# Tuning an antibody against an Rdx family protein

The target, an Rdx family protein: MARVEIEYCVPCGYRNRALQVAEGVLAGLETELDECRLTMGDHGVFVVRLDDEVVFDVSEDEFDVDAIVRTVRRAL

The starting antibody variable domains: VH: QVQLVQSGAEVKKPGESLKISCKGSGYKFTEAFYGWVRQKPGKGLEWVGIIESDGTVSRYSPSFQGLVTFSADKSSSTAYLQWSSLQASDTAIYYCAREGPGGGPGSLGVWGQGTTVTVSS VL: QSVLTQPPSASGTPGQRVTISCSGGSSNSDDNVFNWYQQLPATAPKLLIYNNNKRPSGVSDRFSGSKSGTSASLAISGLQSVDEADYFCAAFDFSTLLQLFGGGTKLTVL

Predicted structure:
Amino acid sequence: MARVEIEYCVPCGYRNRALQVAEGVLAGLETELDECRLTMGDHGVFVVRLDDEVVFDVSEDEFDVDAIVRTVRRAL
Amino acid sequence: QVQLVQSGAEVKKPGESLKISCKGSGYKFTEAFYGWVRQKPGKGLEWVGIIESDGTVSRYSPSFQGLVTFSADKSSSTAYLQWSSLQASDTAIYYCAREGPGGGPGSLGVWGQGTTVTVSS
Amino acid sequence: QSVLTQPPSASGTPGQRVTISCSGGSSNSDDNVFNWYQQLPATAPKLLIYNNNKRPSGVSDRFSGSKSGTSASLAISGLQSVDEADYFCAAFDFSTLLQLFGGGTKLTVL
Repeated sequence: MARVEIEYCVPCGYRNRALQVAEGVLAGLETELDECRLTMGDHGVFVVRLDDEVVFDVSEDEFDVDAIVRTVRRAL
Repeated sequence: QVQLVQSGAEVKKPGESLKISCKGSGYKFTEAFYGWVRQKPGKGLEWVGIIESDGTVSRYSPSFQGLVTFSADKSSSTAYLQWSSLQASDTAIYYCAREGPGGGPGSLGVWGQGTTVTVSS
Repeated sequence: QSVLTQPPSASGTPGQRVTISCSGGSSNSDDNVFNWYQQLPATAPKLLIYNNNKRPSGVSDRFSGSKSGTSASLAISGLQSVDEADYFCAAFDFSTLLQLFGGGTKLTVL
């Protein structure tokens, strides 16, 4: 079963973004997952990983919770 | 489409208060950070600061700390910049901007059209 | 106070490559990230480069950015008359969480 990690920049104030993604992932996918984990980071990081593979990075793409959840679903 | 629409031009006298607005549309207001940028006539850009849409995070440039106040109203999808007492030196265009798309803190990817504020006696 | 220094002006002819410098970021280079903005006459600024060297969707690959220590550079290849504008660097300092703009560079296409 799959593991999702959400790493976010704490000093940047990205906690609410991380919680929104976690809520979307759990609401849509919790029965498909073993774990959804929040990881505290810094220096502007916002990354979503599925089984340690990056599936979203805010430095590369627009932040959109529904799109992130769809990307995780497709990667399962 | 993602848009930021700012309130119209203002002509004020020194000592008056002012609150200008920046309304977002075409995206989820609650997922964004909003920056304010000042540009005096014929001059460059100055960072005023940034606010998260729910008001829980705000950071002011030291040059503006105590001189302006940021706020946001989720129900109207609107961010605000406010002065309690304007000075002639506040005469400028004030832009609102949203962080993203693609980027981290400080990358202002979507901009409003600007609000011209003129303060003269 | 920290100051980001840009040349006040730059020029080139169509087809040339022009670079614009930006210096004076925080002394700890790991804490600086640079963004670049284009401002056409009488318009709002537009983001050209973020996170030192990344382009937003819709920005031509003629624009590229780089960082070296506490300095940054914007390059415009294949210069076109529509590139005539003001260009601003901005530095975000992760140690203070504050942003600072450079003074701007007026680019003239001859």

The site spans the target's helical Pro11, Cys12, Tyr14, Asn16, Arg17 and Gln20, a loop bearing His43 and Gly44, and a largely acidic stretch from Val58 to Asp66. Numbering runs sequentially along each chain, and antibody residues are marked heavy-chain or light-chain.

All structures and binding effects here are computed, and none has been tested experimentally. Each candidate is built from and compared with the reference, the best design so far.

## 1. Heavy-chain arginine 98 to serine and proline 105 to serine

In CDR-H3, heavy-chain Arg98 forms a salt bridge with target Glu62, while Pro105 rests against the target's Cys12, Tyr14 and Gly44.

Predicted binding is reduced, and the starting design remains the reference. The antibody shifts, leaving heavy-chain Ser98 without a steady partner and Ser105 only grazing target Tyr14. Small polar side chains probably replace neither the charge nor the nonpolar surface, though the two losses cannot be separated.

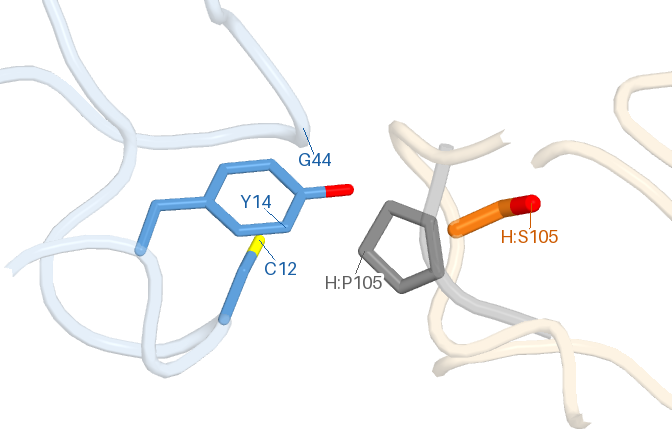
Heavy-chain proline 105 to serine near target Cys12, Tyr14 and Gly44, with the old side chain gray, the new one orange and target residues blue. Dashes in these pictures mark polar contacts in a single prediction; the text goes by what most predictions agree on, which may be fewer bonds.

## 2. Heavy-chain aspartate 54 to proline and light-chain phenylalanine 94 to isoleucine

Heavy-chain Asp54, in CDR-H2, hydrogen-bonds to target Asn16. Light-chain Phe94, in CDR-L3, lies against the target's Cys12, His43 and Gly44.

The pair is predicted to impair binding severely. No reliable complex emerges, so the new contacts are unknown. Proline restricts the backbone and isoleucine lacks a flat ring; either change could be responsible.

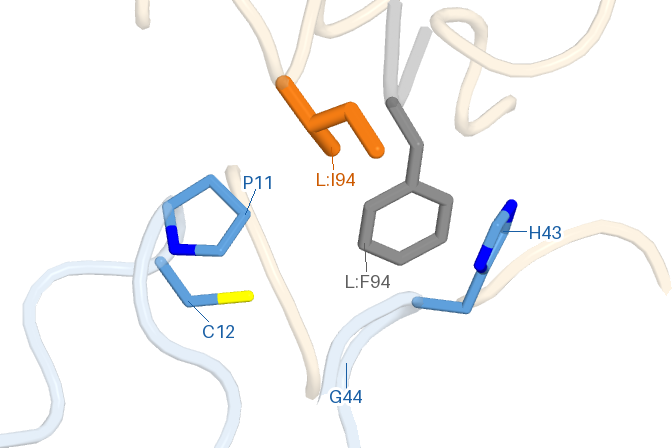
Light-chain phenylalanine 94 to isoleucine, with target Pro11, Cys12, His43 and Gly44.

## 3. Heavy-chain glycine 102 to arginine and light-chain phenylalanine 94 to tryptophan

Heavy-chain Gly102, in CDR-H3, skims the target's Val58, Ser59, Asp61 and Glu62. Light-chain Phe94 covers the target's Cys12, His43 and Gly44.

This candidate has reduced predicted binding. Yet heavy-chain Arg102 meets target Glu60 and Asp61, hydrogen-bonding to the former's backbone, and light-chain Trp94 keeps the old contacts while reaching target Cys9. These gains leave the decline unexplained.

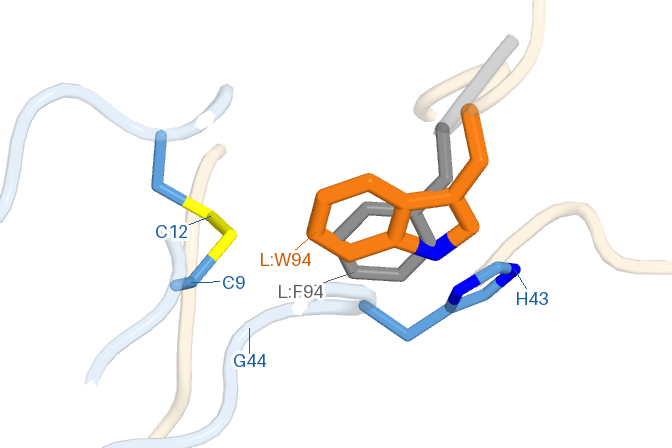
Light-chain phenylalanine 94 to tryptophan, with target Cys9, Cys12, His43 and Gly44.

## 4. Heavy-chain glycine 103 to aspartate

Heavy-chain Gly103, in CDR-H3, makes a backbone-to-backbone hydrogen bond with target Val58.

The swap is predicted to impair binding. That bond disappears, the antibody shifts, and heavy-chain Asp103 merely brushes target Tyr14 and Arg17. Glycine probably permits a close approach that a side chain obstructs, and a negative charge may also suit this acidic region poorly.

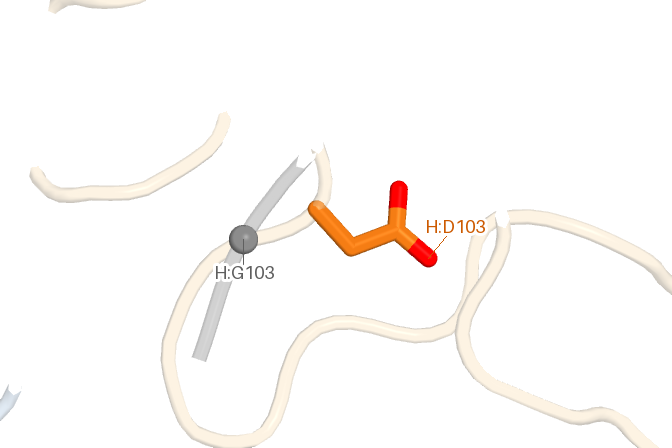
Heavy-chain glycine 103 to aspartate, with the old binder laid onto the new pose and no target residue near enough to draw.

## 5. Heavy-chain proline 105 to isoleucine

Heavy-chain Pro105 sits against the target's Cys12, Tyr14 and Gly44.

Predicted binding is improved, making this candidate the reference. Heavy-chain Ile105 packs against target Tyr14 and hydrogen-bonds to it through its own backbone. Nearby, heavy-chain Glu99 gains a salt bridge to target Arg17, and heavy-chain Pro101 a backbone bond to target Glu62. Replacing proline frees a backbone NH and may let the loop settle. Serine frees it too, but lacks the nonpolar bulk that probably suits the tyrosine ring.

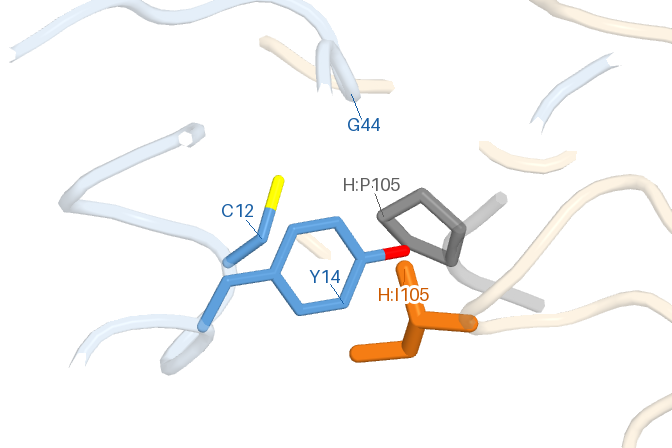
Heavy-chain proline 105 to isoleucine, with target Cys12, Tyr14 and Gly44.

## 6. Light-chain leucine 97 to phenylalanine

Light-chain Leu97, in CDR-L3, touches target Pro11 and Cys12.

With this swap, predicted binding is reduced. The ring keeps both partners, but heavy-chain Lys28 loses its salt bridge to target Asp66, and light-chain Tyr50 its bond to the target Glu60 backbone. The added bulk may slightly reseat the antibody, at a cost to distant contacts.

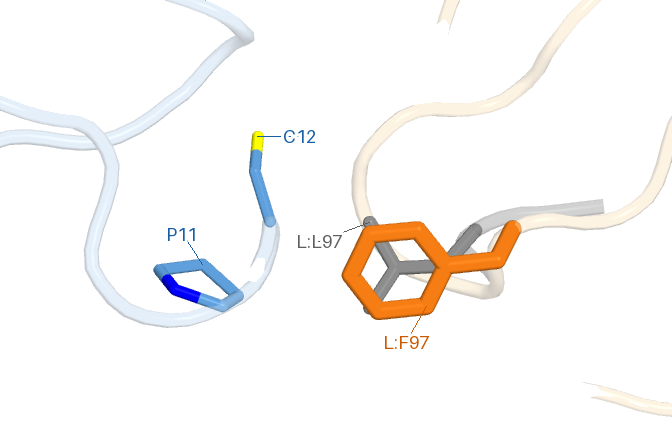
Light-chain leucine 97 to phenylalanine, with target Pro11 and Cys12.

## 7. Light-chain tyrosine 50 to alanine and phenylalanine 94 to glutamate

Light-chain Tyr50, a framework residue, leans on target Glu60 and hydrogen-bonds to its backbone. Light-chain Phe94 contacts the target's Cys12, His43 and Gly44.

Predicted binding is sharply reduced, and the antibody cannot be placed with confidence. Alanine lacks tyrosine's reach and hydroxyl, while glutamate brings charge where a nonpolar ring sat. Either could plausibly disrupt the interface.

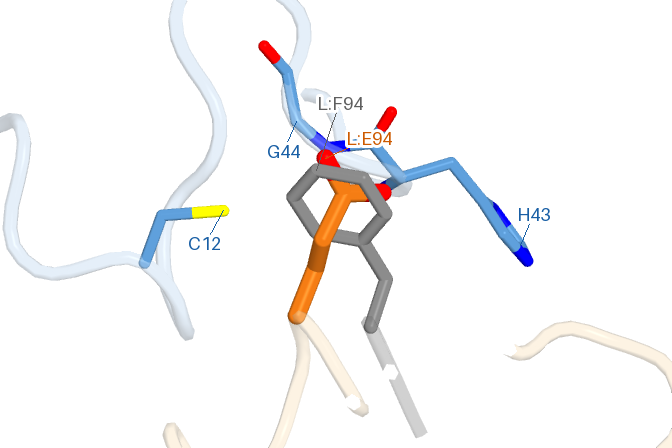
Light-chain phenylalanine 94 to glutamate, with target Cys12, His43 and Gly44.

## 8. Heavy-chain arginine 98 to asparagine and light-chain tyrosine 50 to threonine

Both original residues grip the acidic loop: heavy-chain Arg98 at target Glu62, and light-chain Tyr50 at target Glu60.

Together the swaps are predicted to impair binding greatly, and the modeled complex is too uncertain to read. Shorter, neutral side chains probably cannot hold this loop, although each swap's share is unknown.

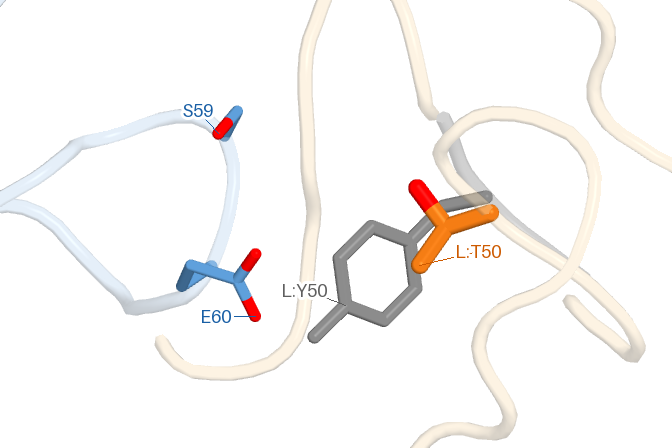
Light-chain tyrosine 50 to threonine, laid onto the earlier design's pose, with target Ser59 and Glu60.

## 9. Heavy-chain alanine 32 to histidine and serine 58 to isoleucine

Heavy-chain Ala32, in CDR-H1, just reaches target Arg17. Heavy-chain Ser58, in CDR-H2, has no consistent partner.

The pair is predicted to improve binding, and both swaps enter the reference. Heavy-chain His32 only grazes target Arg17 and Phe63, and heavy-chain Ile58 makes no steady contact. However, heavy-chain Thr30, Glu31 and Glu52 gain hydrogen bonds to target Gln20, Val65 and Asn16, respectively, while heavy-chain Pro101, Gly103 and Ile105 lose backbone bonds. The benefit seems indirect, perhaps from reshaped loops, and cannot be assigned to either swap.

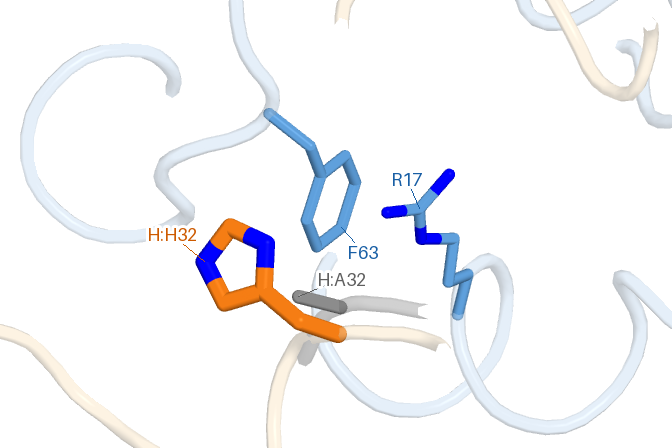
Heavy-chain alanine 32 to histidine, with target Arg17 and Phe63.

## 10. Heavy-chain histidine 32 to aspartate and phenylalanine 33 to lysine

In CDR-H1, heavy-chain His32 lightly touches target Arg17 and Phe63, while heavy-chain Phe33 packs against target Tyr14 and Arg17.

This candidate's predicted binding is greatly reduced. Heavy-chain Asp32 finds no stable partner, and Lys33 turns to the backbone of target Gly13. The antibody shifts, losing its salt bridge to target Asp66. Replacing a ring with a positive charge near an arginine may contribute, but the accompanying swap clouds that reading.

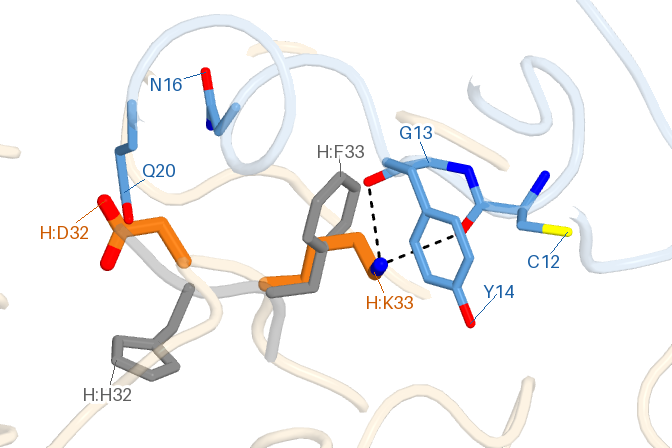
Heavy-chain histidine 32 to aspartate and phenylalanine 33 to lysine, with the old binder laid onto the new pose and target Cys12, Gly13, Tyr14, Asn16 and Gln20 drawn.

## 11. Heavy-chain phenylalanine 33 to tyrosine and light-chain phenylalanine 94 to tyrosine

Heavy-chain Phe33 lies against target Tyr14 and Arg17, and light-chain Phe94 against target His43 and Gly44. Each swap adds a hydroxyl.

Predicted binding is much reduced. Both rings keep their partners, and heavy-chain Tyr33 adds hydrogen bonds to the target's Cys12 and Gly13 backbone. Meanwhile, heavy-chain Arg59 and Gly104 lose bonds to target Cys12 and Tyr14, respectively. Burying hydroxyls may be costly, but the contacts do not explain so large a drop.

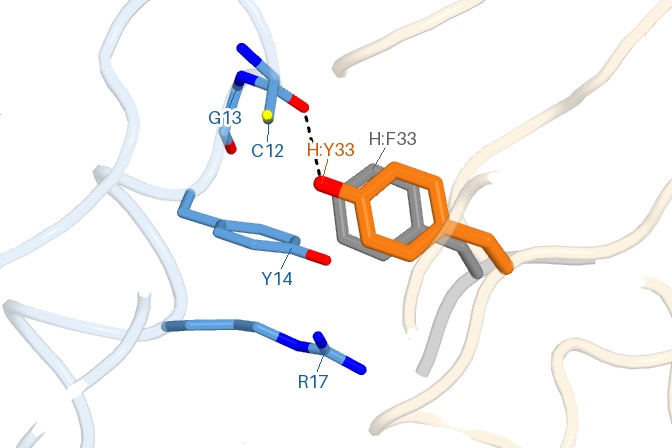
Heavy-chain phenylalanine 33 to tyrosine, with target Cys12, Gly13, Tyr14 and Arg17.

## 12. Heavy-chain phenylalanine 33 to arginine and light-chain tyrosine 50 to glutamine

Heavy-chain Phe33 contacts target Tyr14 and Arg17. In this reference, light-chain Tyr50 only brushes target Ser59 and Glu60.

These swaps are predicted to impair binding. Heavy-chain Arg33 keeps target Tyr14 and bonds to the target Cys12 backbone, but no longer packs against target Arg17. Light-chain Gln50 has no lasting contact. Heavy-chain position 33 may prefer a nonpolar ring, although every replacement there comes with a second swap.

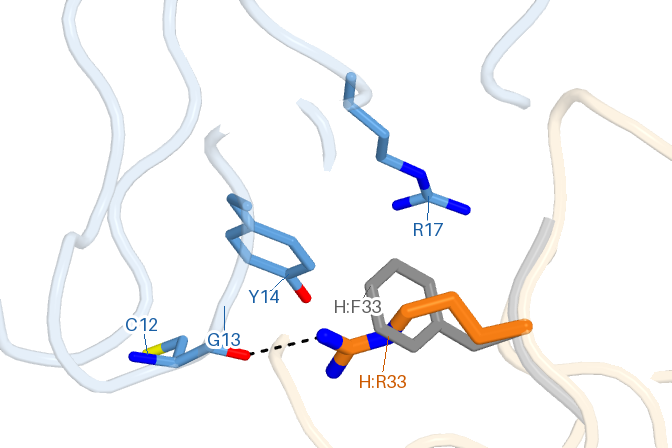
Heavy-chain phenylalanine 33 to arginine, with target Cys12, Gly13, Tyr14 and Arg17.

## 13. Heavy-chain glutamate 52 to glycine and serine 107 to threonine

Heavy-chain Glu52, in CDR-H2, touches and hydrogen-bonds to target Asn16. Heavy-chain Ser107, in CDR-H3, has no steady target contact.

Predicted binding is improved, and the reference takes on both swaps. Neither new residue holds the target, but heavy-chain Phe33 now reaches target Gly13, heavy-chain Ile58 meets target Cys12, and heavy-chain Pro101 regains its backbone bond to target Glu62. Removing glutamate may let its neighbors move closer, though threonine could also contribute.

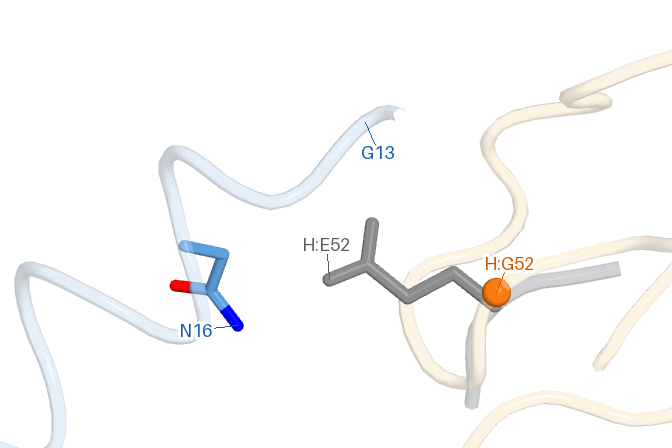
Heavy-chain glutamate 52 to glycine, with target Gly13 and Asn16.

## 14. Heavy-chain glutamate 31 to tyrosine

Heavy-chain Glu31, in CDR-H1, packs against target Phe63 and Val65. Its backbone bonds to target Arg17 and its side chain to the Val65 backbone, close to the like charge of target Asp64.

The change is predicted to impair binding. Heavy-chain Tyr31 retains target Arg17 and Phe63 and meets Gln20, but the Val65 bond is gone, as is the bond from heavy-chain Pro101 to target Glu62. Those losses appear to outweigh any relief from repulsion.

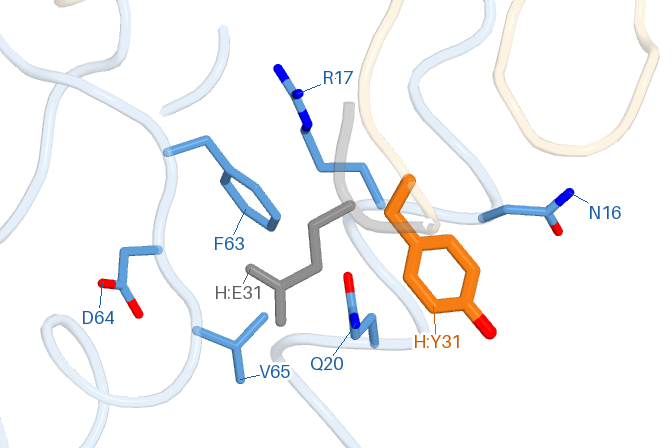
Heavy-chain glutamate 31 to tyrosine, with target Asn16, Arg17, Gln20, Phe63, Asp64 and Val65.

## 15. Light-chain serine 95 to asparagine

Light-chain Ser95, in CDR-L3, makes glancing contact with target His43.

Predicted binding is essentially unchanged, so the reference keeps serine. Light-chain Asn95 packs against and hydrogen-bonds to target His43, but the new bond may simply replace one with water.

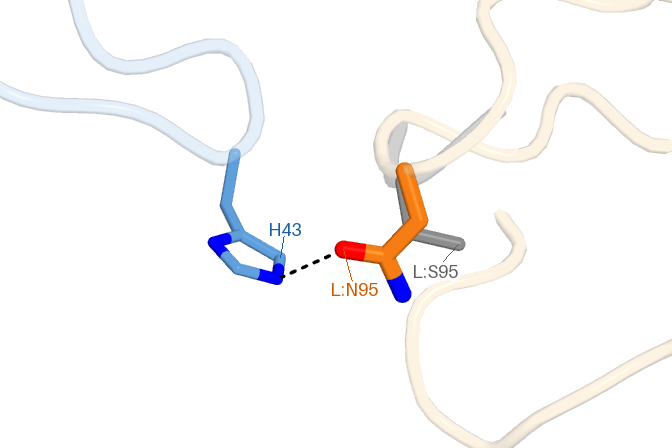
Light-chain serine 95 to asparagine, with target His43.

## 16. Heavy-chain glutamate 31 to tyrosine and glycine 103 to glutamine

Heavy-chain Glu31 engages target Arg17, Phe63 and Val65. Heavy-chain Gly103 pairs with the backbone of target Val58 and Ser59.

Here predicted binding is sharply reduced. Heavy-chain Tyr31 again lacks the hydrogen bond to target Val65, while heavy-chain Gln103 loses the backbone pairing and only skims target Tyr14 and Ser59. The drop exceeds that for tyrosine alone, suggesting that even a neutral side chain fits poorly in glycine's place.

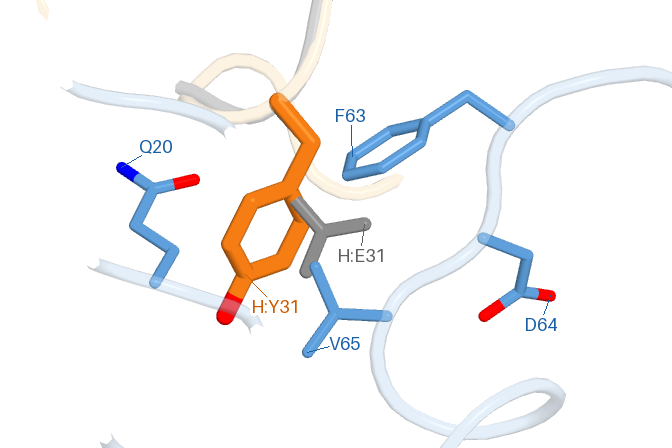
Heavy-chain glutamate 31 to tyrosine, with target Gln20, Phe63, Asp64 and Val65.

## What the predictions favor

The best design is candidate 13: VH: QVQLVQSGAEVKKPGESLKISCKGSGYKFTEHFYGWVRQKPGKGLEWVGIIGSDGTVIRYSPSFQGLVTFSADKSSSTAYLQWSSLQASDTAIYYCAREGPGGGIGTLGVWGQGTTVTVSS VL: QSVLTQPPSASGTPGQRVTISCSGGSSNSDDNVFNWYQQLPATAPKLLIYNNNKRPSGVSDRFSGSKSGTSASLAISGLQSVDEADYFCAAFDFSTLLQLFGGGTKLTVL

It carries heavy-chain His32, Gly52, Ile58, Ile105 and Thr107. Its interface is confidently modeled, and its predicted binding is greatly improved over the start.

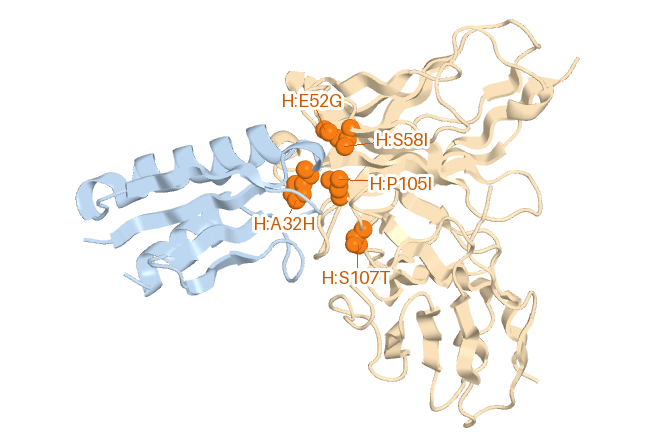
The whole final complex, with the target pale blue, the binder pale orange and side chains that differ from the start as orange spheres.

Around the target's Cys12, Tyr14 and His43, the predictions favor nonpolar side chains: heavy-chain Ile105 and Phe33, and light-chain Phe94 and Leu97. Support for both phenylalanines comes only from paired swaps, as does support for a small residue at heavy-chain position 52.

Along the acidic stretch, the favored design places heavy-chain Arg98 at target Glu62, heavy-chain Lys28 at target Asp66 and light-chain Lys54 at target Glu60. Heavy-chain Gly103 and light-chain Tyr50 hydrogen-bond to that stretch's backbone, as does heavy-chain Glu31, while heavy-chain Glu99 balances target Arg17.

The predictions argue against a side chain at heavy-chain position 103, tyrosine at heavy-chain 31 and a larger ring at light-chain 97. They also caution against adding charge or hydroxyls where the phenylalanines sit, even when a new hydrogen bond results.